# Substitutions in an antibody Fv modelled against ribosomal protein eL31

Target, large ribosomal subunit protein eL31 of Halobacterium salinarum: SASEFDDRFVTVPLRDVTKVPSHERAGEAMNIIRQHLAKQFAVDEDAVRLDPSINDAVWSEGNNNPPRKLRVHAGSFAEDGETVVEADYEG

Starting Fv: VH: QVQLVQSGAEVKKPGASVKVSCKAFGYDFTFYRIHWVRQAPGQGLEWVGWINPKSGKTNYAQKFQGRVTMTRDTSISTAYMELSRLRSDDTAVYYCARNEFVSRALSIWGQGTMVTVSS VL: DIQMTQSPSSVSASVGDRVTIACRASESIKDLLNWYQQRPGKAPQLLIYAASTLQSGVPSRFSGSGSGTDFTLTINSLQPEDFATYYCQQGFTSRFTFGGGTKLEIK

Predicted complex (target, then binder):
Amino acid sequence: SASEFDDRFVTVPLRDVTKVPSHERAGEAMNIIRQHLAKQFAVDEDAVRLDPSINDAVWSEGNNNPPRKLRVHAGSFAEDGETVVEADYEG
Amino acid sequence: QVQLVQSGAEVKKPGASVKVSCKAFGYDFTFYRIHWVRQAPGQGLEWVGWINPKSGKTNYAQKFQGRVTMTRDTSISTAYMELSRLRSDDTAVYYCARNEFVSRALSIWGQGTMVTVSS
Amino acid sequence: DIQMTQSPSSVSASVGDRVTIACRASESIKDLLNWYQQRPGKAPQLLIYAASTLQSGVPSRFSGSGSGTDFTLTINSLQPEDFATYYCQQGFTSRFTFGGGTKLEIK
């Protein structure tokens, strides 16, 4: 619920990004993160919004060797009777 | 440089409409909601509403329902706010500002557009 | 909509003073409380987000605290450039609301 969600950090495993060619890995990492957050917050993937800082974090930890997991800062919000999830990365 | 640049000052008569523009630079305009906030002379900040530039979805403060329309043109990275049936108490500086993810803070503000409504 | 109440509405202080400004939400907003500084004739500028996190470039004499409904902005060792109006804003709902503002004036 909205009352439980002040400083939520979510660790997203990213090992499966290595199952695609290297030029597709940035997009696949973002897909994995969106899917994980959608599942964790019980929302549709189109209700998950990812700040560009998350993509930057994925690549700053290794262009050819992405991290095995990424800890993101996420919040859920009630909008027009629906839940929206937003996430960013602050280091 | 990330910035929001607004159109120039407007002087209008009661009953007219005004359309203020807000052009975004230095970031992907479609990622972030744009909020409009106004401030009457000597008074505090008053939220008018937001637009999601990607979808065009809007949300307006109840006070402005039926009088405000927010639109955007993604091809020129520009948001618009149109206020109709103007009254003298609509005289204010109108700001656009960018909504940050998670914190829901307004970290980037336009310079403001003075709208004066006088007969 | 969530009401935000700031107090005091104005405060008179001297350079070097410690000033505390309060903001209260009508219902819990967790830590989704942001503070802005507005100098005369200028747009507001973000000072603090998520109740206690300083925006980049903001001097360490500014601090924020609180969660739930009660929040505080503190300015330690007031400087001449700090004489401005301060606003709190809740971002918990998509329909943002601002406090009424606190004008900080030189004594």
């Amino acid at each position: 619920s909205a009352s439980e969600f002040d400083d939520r950090f979510v660790t997203v495993p990213l090992r499966d990004v290595t199952k695609v060619p290297s030029h597709e890995r940035a997009g696949e990492a973002m897909n994995i993160i969106r899917q994980h957050l959608a599942k964790q917050f019980a929302v549709d993937e189109d209700a998950v919004r990812l700040d560009p800082s998350i993509n930057d974090a994925v690549w700053s930890e290794g262009n050819n060797n992405p991290p095995r997991k990424l800890r993101v800062h996420a919040g859920s919000f009630a909008e027009d009777g629906e839940t929206v999830v937003e996430a960013d990365y602050e280091g | 440089q990330v910035q929001l640049v607004q159109s120039g000052a407007e002087v209008k008569k009661p009953g007219a409409s005004v359309k203020v523009s807000c052009k975004a630079f230095g970031y992907d305009f479609t990622f972030y909601r744009i909020h409009w906030v106004r401030q009457a002379p000597g008074q505090g900040l008053e939220w008018v509403g937001w637009i999601n530039p990607k979808s065009g979805k809007t949300n307006y403060a109840q006070k402005f329902q039926g009088r405000v329309t927010m639109t955007r043109d993604t091809s020129i990275s520009t948001a618009y706010m149109e206020l109709s049936r103007l009254r003298s108490d609509d005289t204010a500086v109108y700001y656009c500002a960018r909504n940050e993810f998670v914190s829901r803070a307004l970290s980037i503000w336009g310079q403001g557009t003075m709208v004066t409504v006088s007969s | 909509d969530i009401q935000m109440t700031q107090s005091p509405s104005s405060v008179s202080a001297s350079v070097g003073d410690r000033v505390t400004i309060a903001c209260r939400a009508s219902e819990s907003i967790k830590d989704l409380l942001n503070w802005y500084q507005q100098r005369p004739g200028k747009a507001p500028q973000l000072l603090i987000y998520a109740a206690s996190t300083l925006q980049s470039g903001v001097p360490s004499r500014f601090s924020g605290s609180g969660s739930g409904t009660d929040f505080t902005l503190t300015i330690n060792s007031l400087q001449p450039e700090d004489f401005a109006t301060y606003y709190c804003q809740q971002g918990f709902t998509s329909r943002f609301t601002f406090g009424g503002g606190t004008k900080l004036e030189i004594k």

The site was largely an acidic strand surface, where Asp51, Glu79 and Glu86 accompanied Arg49, Leu50, His73 and Phe77. Target residues are unprefixed, H: and L: mark the heavy and light chains, and numbering is sequential along each chain. All structures and outcomes were computed predictions, untested by experiment. Each variant was compared with the baseline, the best design so far.

## H:Phe101Asn/L:Lys30Ile

Per the model, H:Phe101Asn/L:Lys30Ile probably impaired recognition severely. H:Phe101 in CDR-H3 had packed against Arg49, Leu50, Asp51 and Glu86, whereas L:Lys30 in CDR-L1 only grazed the N-terminus. The variant could not be placed reliably. Lost aromatic packing was a plausible cause, although neither substitution was isolated.

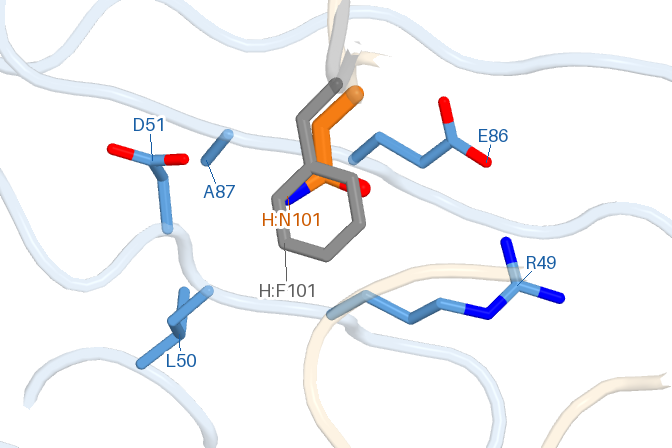
H:Phe101Asn near Arg49, Leu50, Asp51 and Glu86, with the old side chain gray, the new one orange and target residues blue. The close-ups each come from a single predicted structure, whose polar contacts are dashed; only those that persist from model to model count as bonds in the text.

## L:Ser94Asp

Predicted binding after L:Ser94Asp was about the same. This CDR-L3 position exchanged packing against Glu79 for a negative charge beside it, apparently at little cost.

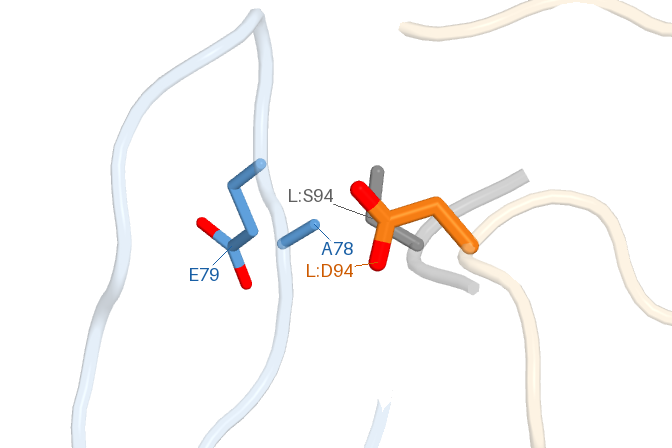
L:Ser94Asp with Ala78 and Glu79.

## L:Lys30Asp

The computed binding call for L:Lys30Asp was a loss. Aspartate packed against Ala2 and hydrogen-bonded to its backbone, while L:Ser94 lost contact with Glu79. Reversing a charge near Glu4 and Asp6 may have outweighed the new bond.

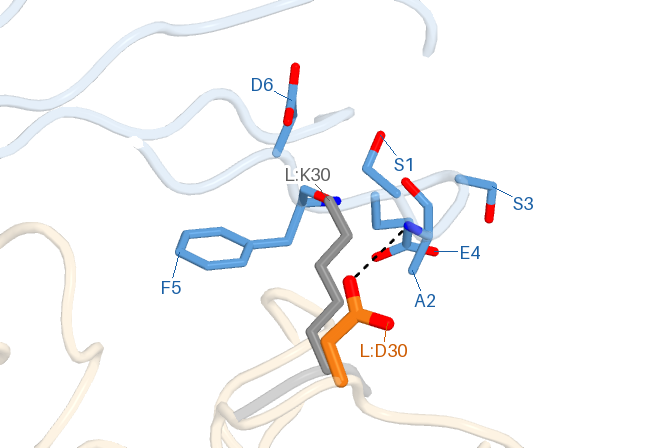
L:Lys30Asp with target residues Ser1 through Asp6.

## H:Asn99Arg/L:Ser94Asp

Introduced into the baseline, H:Asn99Arg/L:Ser94Asp produced essentially no change in predicted binding. H:Asn99 in CDR-H3 had lacked a steady partner; arginine formed a salt bridge with Glu86 but approached Arg49. L:Asp94 lay near Glu79 and Asp80, so attraction and repulsion may have cancelled.

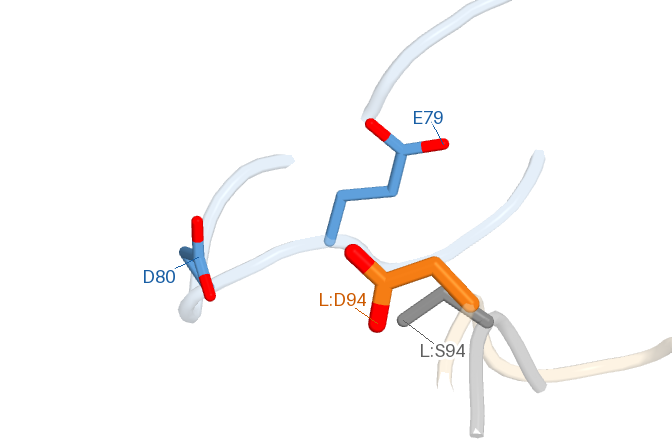
L:Ser94Asp with Glu79 and Asp80.

## L:Asp31Lys

Per the model, L:Asp31Lys probably left recognition intact. The CDR-L1 aspartate had touched Asp6 and sat near Asp7. Lysine removed those like-charge pairings but found no lasting contact, perhaps trading packing for electrostatic relief.

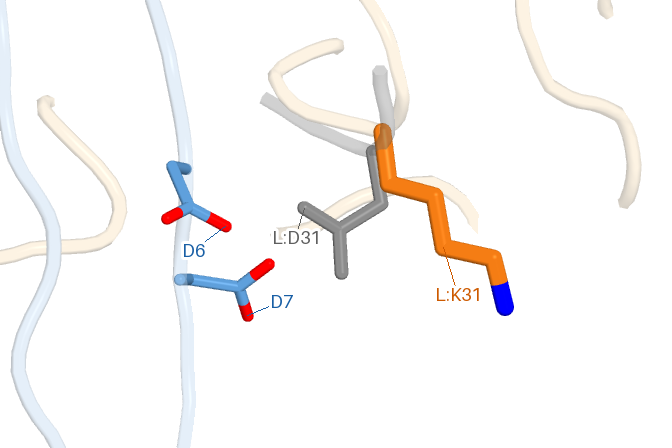
L:Asp31Lys with Asp6 and Asp7.

## H:Arg33His

Modelled binding after H:Arg33His was weaker. The CDR-H1 arginine had formed a salt bridge with Glu79 despite lying near Arg49. Histidine hydrogen-bonded to Arg49 instead, and L:Ser94 also left Glu79. New contacts elsewhere apparently did not compensate.

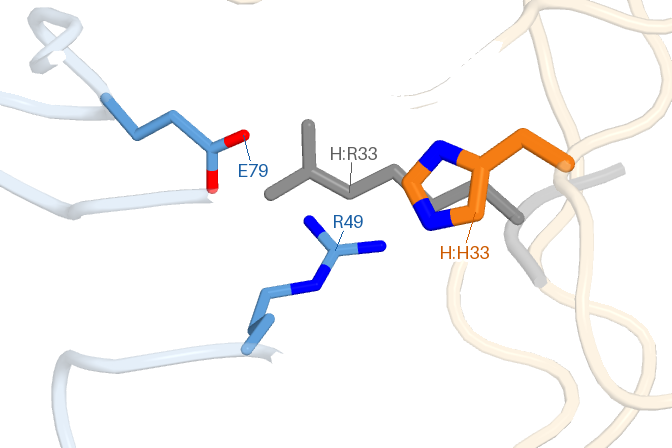
H:Arg33His with Arg49 and Glu79.

## H:Arg33Ser/H:Ser107Gly

The computed binding call for H:Arg33Ser/H:Ser107Gly was a large loss, and no dependable pose emerged. Serine could not reproduce the Glu79 salt bridge. H:Ser107 had made no steady target contact, but glycine might have loosened CDR-H3. The two effects could not be separated.

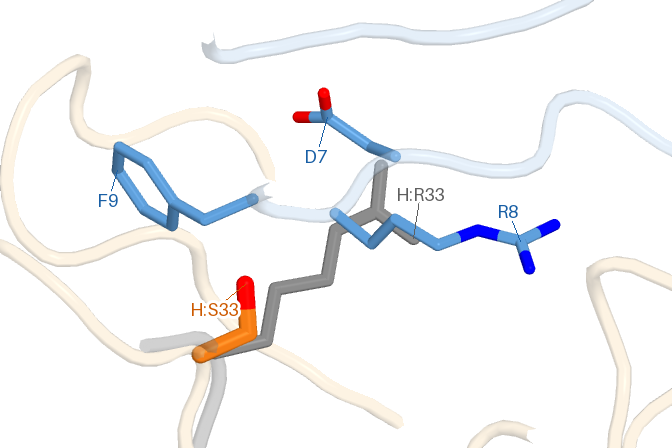
H:Arg33Ser with Asp7, Arg8 and Phe9, the old binder overlaid on the new pose.

## H:Phe101Trp/L:Gly91Met

Introduced into the baseline, H:Phe101Trp/L:Gly91Met produced a large loss in predicted binding and left the docking uncertain. Both added bulk, one at the Arg49 to Asp51 patch and the other where CDR-L3 had only brushed Phe77. Either could have crowded the interface.

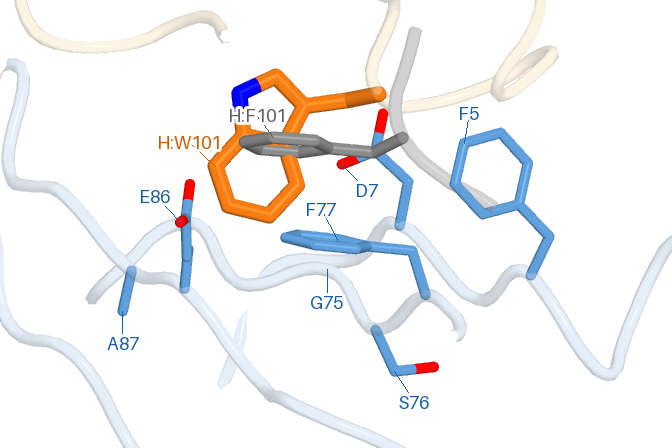
H:Phe101Trp with Phe5, Phe77 and Glu86, the old binder overlaid on the new pose.

## H:Arg33Asn

Per the model, H:Arg33Asn probably left recognition unchanged. Asparagine gave up the Glu79 salt bridge but also removed a positive charge beside Arg49, possibly an even trade. Elsewhere, a hydrogen bond from H:Asn59 to Asp80 replaced the salt bridge from H:Lys57.

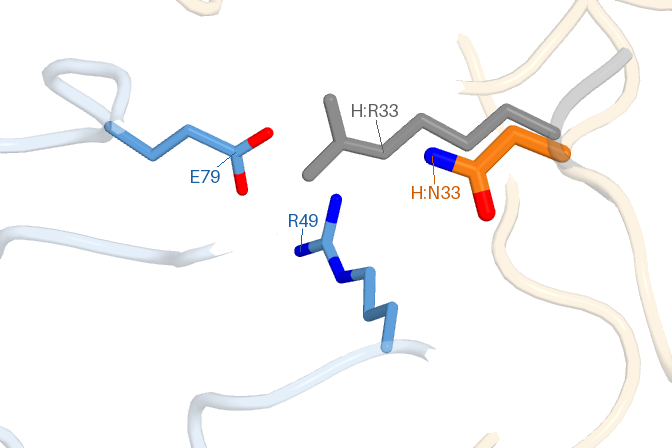
H:Arg33Asn with Arg49 and Glu79.

## H:Phe31Val/L:Ser94Asp

Predicted binding after H:Phe31Val/L:Ser94Asp was stronger, and this variant replaced the starting Fv as the baseline. H:Phe31 in CDR-H1 had rested on Pro52, whereas valine had no steady partner. L:Asp94 hydrogen-bonded to the Ser3 backbone, where serine had touched Glu79. Because L:Ser94Asp alone had been neutral, valine presumably contributed, alone or in combination, although its contacts did not show how.

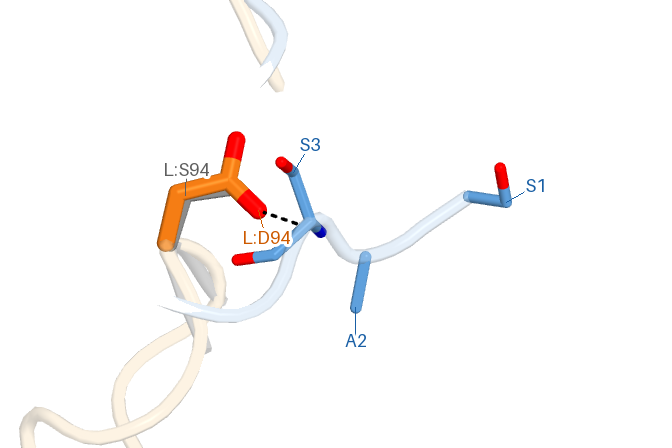
L:Ser94Asp with Ser1, Ala2 and Ser3, the old binder overlaid on the new pose.

## L:Arg95Trp

The computed binding call for L:Arg95Trp was a loss. The CDR-L3 arginine had packed against Ser1 and Ala2; tryptophan held neither, and the pose shifted. A rigid ring may have suited this polar terminus less than a flexible, charged chain.

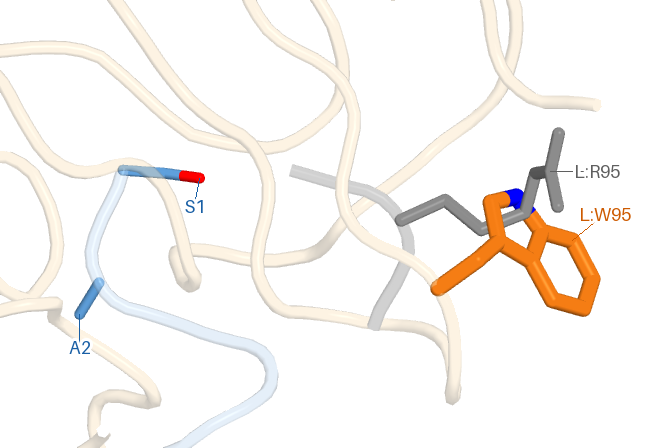
L:Arg95Trp with Ser1 and Ala2.

## H:Phe101Ile/L:Arg95Ser

Introduced into the baseline, H:Phe101Ile/L:Arg95Ser sharply reduced predicted binding, leaving no trustworthy pose. The pair removed the ring lying against Arg49, Leu50, Asp51 and Glu86, and the arginine touching the N-terminus. Branched isoleucine may have been a poor substitute for a flat ring, but its share was not isolated.

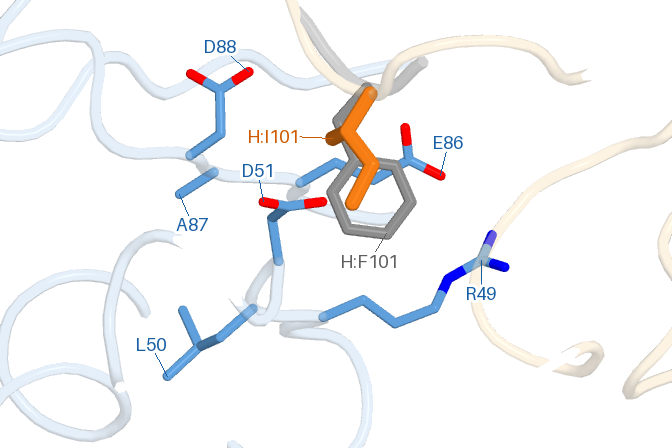
H:Phe101Ile with Arg49, Leu50, Asp51 and Glu86.

## H:Arg104Phe

Per the model, H:Arg104Phe probably impaired recognition severely. In this baseline the CDR-H3 arginine packed against Phe5 and formed a salt bridge with Glu86. With phenylalanine the Fv had no well-defined placement, suggesting that a nonpolar ring could not replace a cation on this acidic surface.

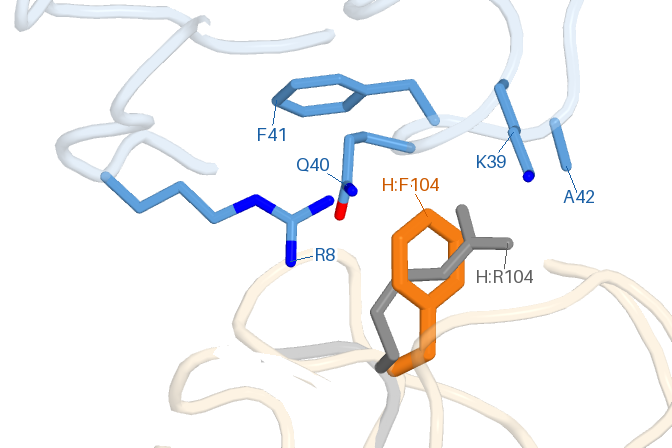
H:Arg104Phe with Arg8 and Lys39 through Ala42, the old binder overlaid on the new pose.

## H:Arg33Thr

Modelled binding after H:Arg33Thr was about the same. Here arginine had contacted Phe77 and paired with Glu86, still close to Arg49. Threonine made no persistent contact, again suggesting that the arginine cost about as much as it contributed.

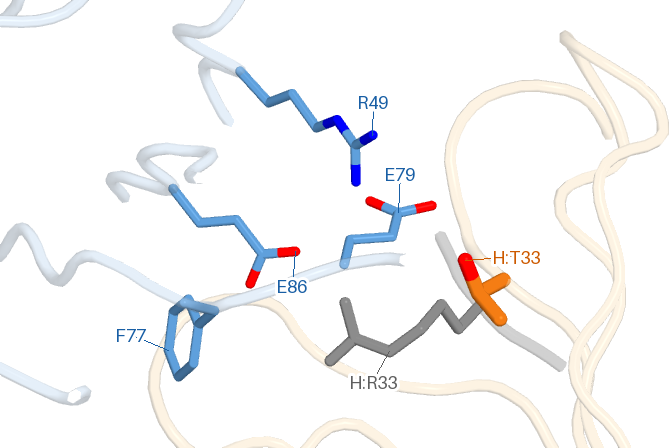
H:Arg33Thr with Arg49, Phe77, Glu79 and Glu86.

## H:Trp50His

The computed binding call for H:Trp50His was a loss. The CDR-H2 tryptophan had packed against Glu79, which the smaller histidine scarcely reached. A new salt bridge between L:Lys30 and Asp6 apparently did not make up for that packing.

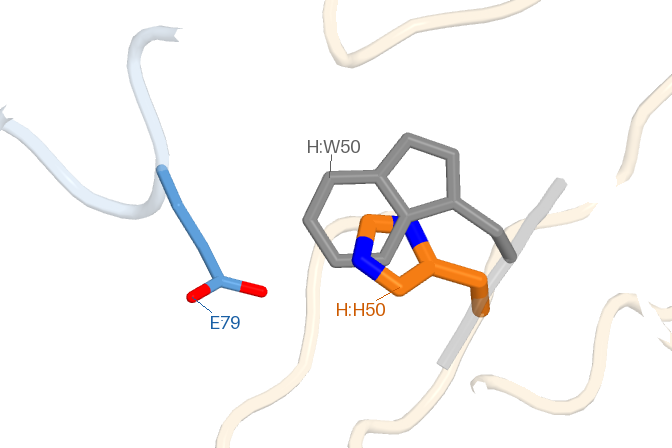
H:Trp50His with Glu79.

## H:Asn99Arg

Introduced into the baseline, H:Asn99Arg produced a gain in predicted binding and was carried forward. A previously unengaged position now formed a salt bridge with Glu86, plausibly outweighing repulsion from Arg49. The same bridge had brought no net gain in H:Asn99Arg/L:Ser94Asp, which still contained H:Phe31, so the benefit appeared to depend on context.

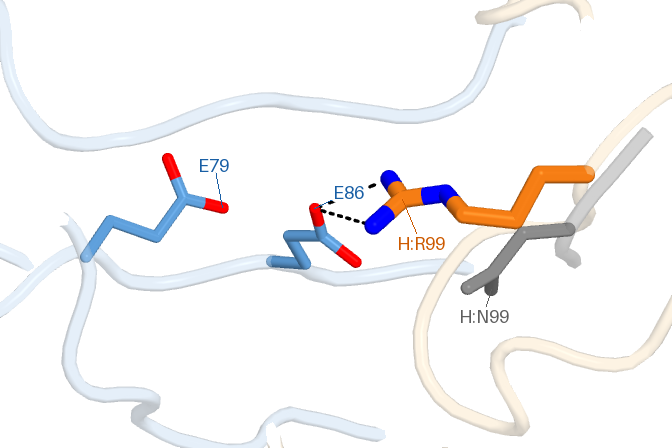
H:Asn99Arg with Glu79 and Glu86.

## H:Val102Tyr/H:Arg104Trp

Per the model, H:Val102Tyr/H:Arg104Trp probably impaired recognition. H:Val102 in CDR-H3 had packed against His73 and Glu86 through Asp88, with its backbone hydrogen-bonded to Glu86. Tyrosine instead contacted Arg8 and His73 through Gly75. Tryptophan retained the Phe77 contact but replaced salt bridges to Glu79 and Glu86 with a hydrogen bond to Glu86. Either change could have been responsible.

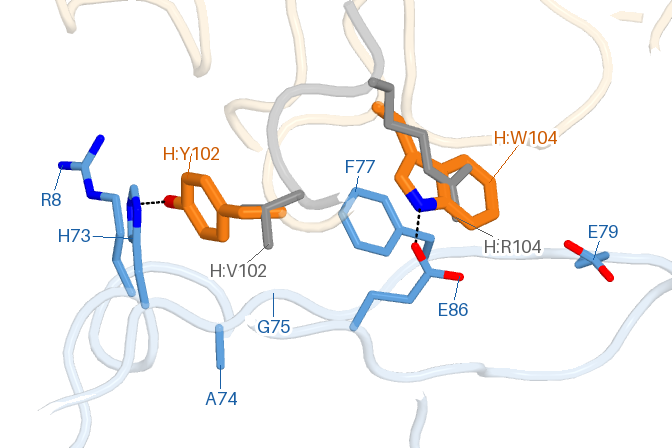
H:Val102Tyr/H:Arg104Trp with Arg8, His73, Phe77, Glu79 and Glu86.

## H:Arg33Asn alongside H:Arg99

Predicted binding after H:Arg33Asn was stronger, and the substitution was retained. Asparagine replaced the Glu79 salt bridge with a hydrogen bond and removed a charge near Arg49. Glu79 also gained packing from H:Trp50 and a salt bridge from H:Arg99, while L:Asp94 bonded to the Asp80 backbone. The substitution had been neutral in the starting Fv; it may have helped here because H:Arg99 could take over the charge pairing.

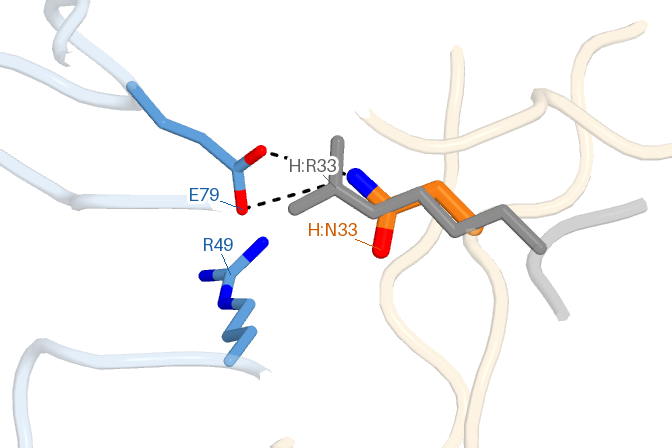
H:Arg33Asn with Arg49 and Glu79.

## Final design and target preferences

The best design carried H:Phe31Val/H:Arg33Asn/H:Asn99Arg/L:Ser94Asp. It ranked far above the start in predicted binding, with a confidently modelled interface.

Final Fv: VH: QVQLVQSGAEVKKPGASVKVSCKAFGYDFTVYNIHWVRQAPGQGLEWVGWINPKSGKTNYAQKFQGRVTMTRDTSISTAYMELSRLRSDDTAVYYCARREFVSRALSIWGQGTMVTVSS VL: DIQMTQSPSSVSASVGDRVTIACRASESIKDLLNWYQQRPGKAPQLLIYAASTLQSGVPSRFSGSGSGTDFTLTINSLQPEDFATYYCQQGFTDRFTFGGGTKLEIK

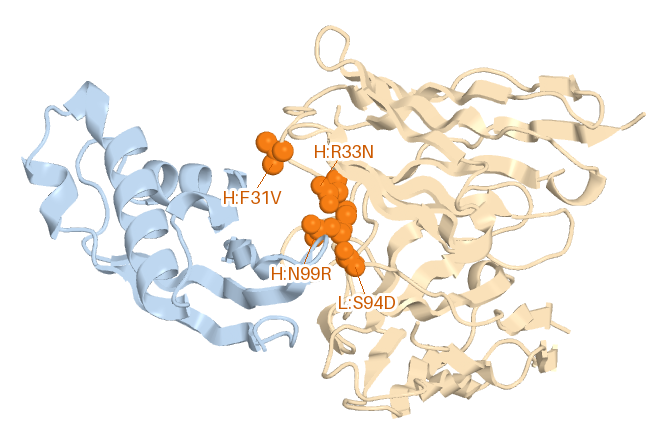
The final complex, with the target pale blue, the binder pale orange and side chains differing from the start as orange spheres.

The predictions favored an interface carried by CDR-H3: phenylalanine at H:101 against Arg49 to Asp51, compact valine at H:102 against His73 and Glu86 to Asp88, and arginines at H:99 and H:104. In the final model, H:Arg99 paired with Glu79 and Glu86, while H:Arg104 rested on Phe77. Around Glu79, the predictions favored a broad aromatic ring at H:50 and, with H:Arg99 present, a neutral hydrogen-bonding amide at H:33. H:Val31 and L:Asp94 were favored as a pair.

They disfavored phenylalanine at H:104, histidine at H:33 or H:50, aspartate at L:30 and tryptophan at L:95. Every replacement of H:Phe101 or H:Val102 also fared poorly, though always alongside another substitution. Despite the site's acidity, positive charge appeared most useful where it reached a carboxylate without accumulating beside Arg49.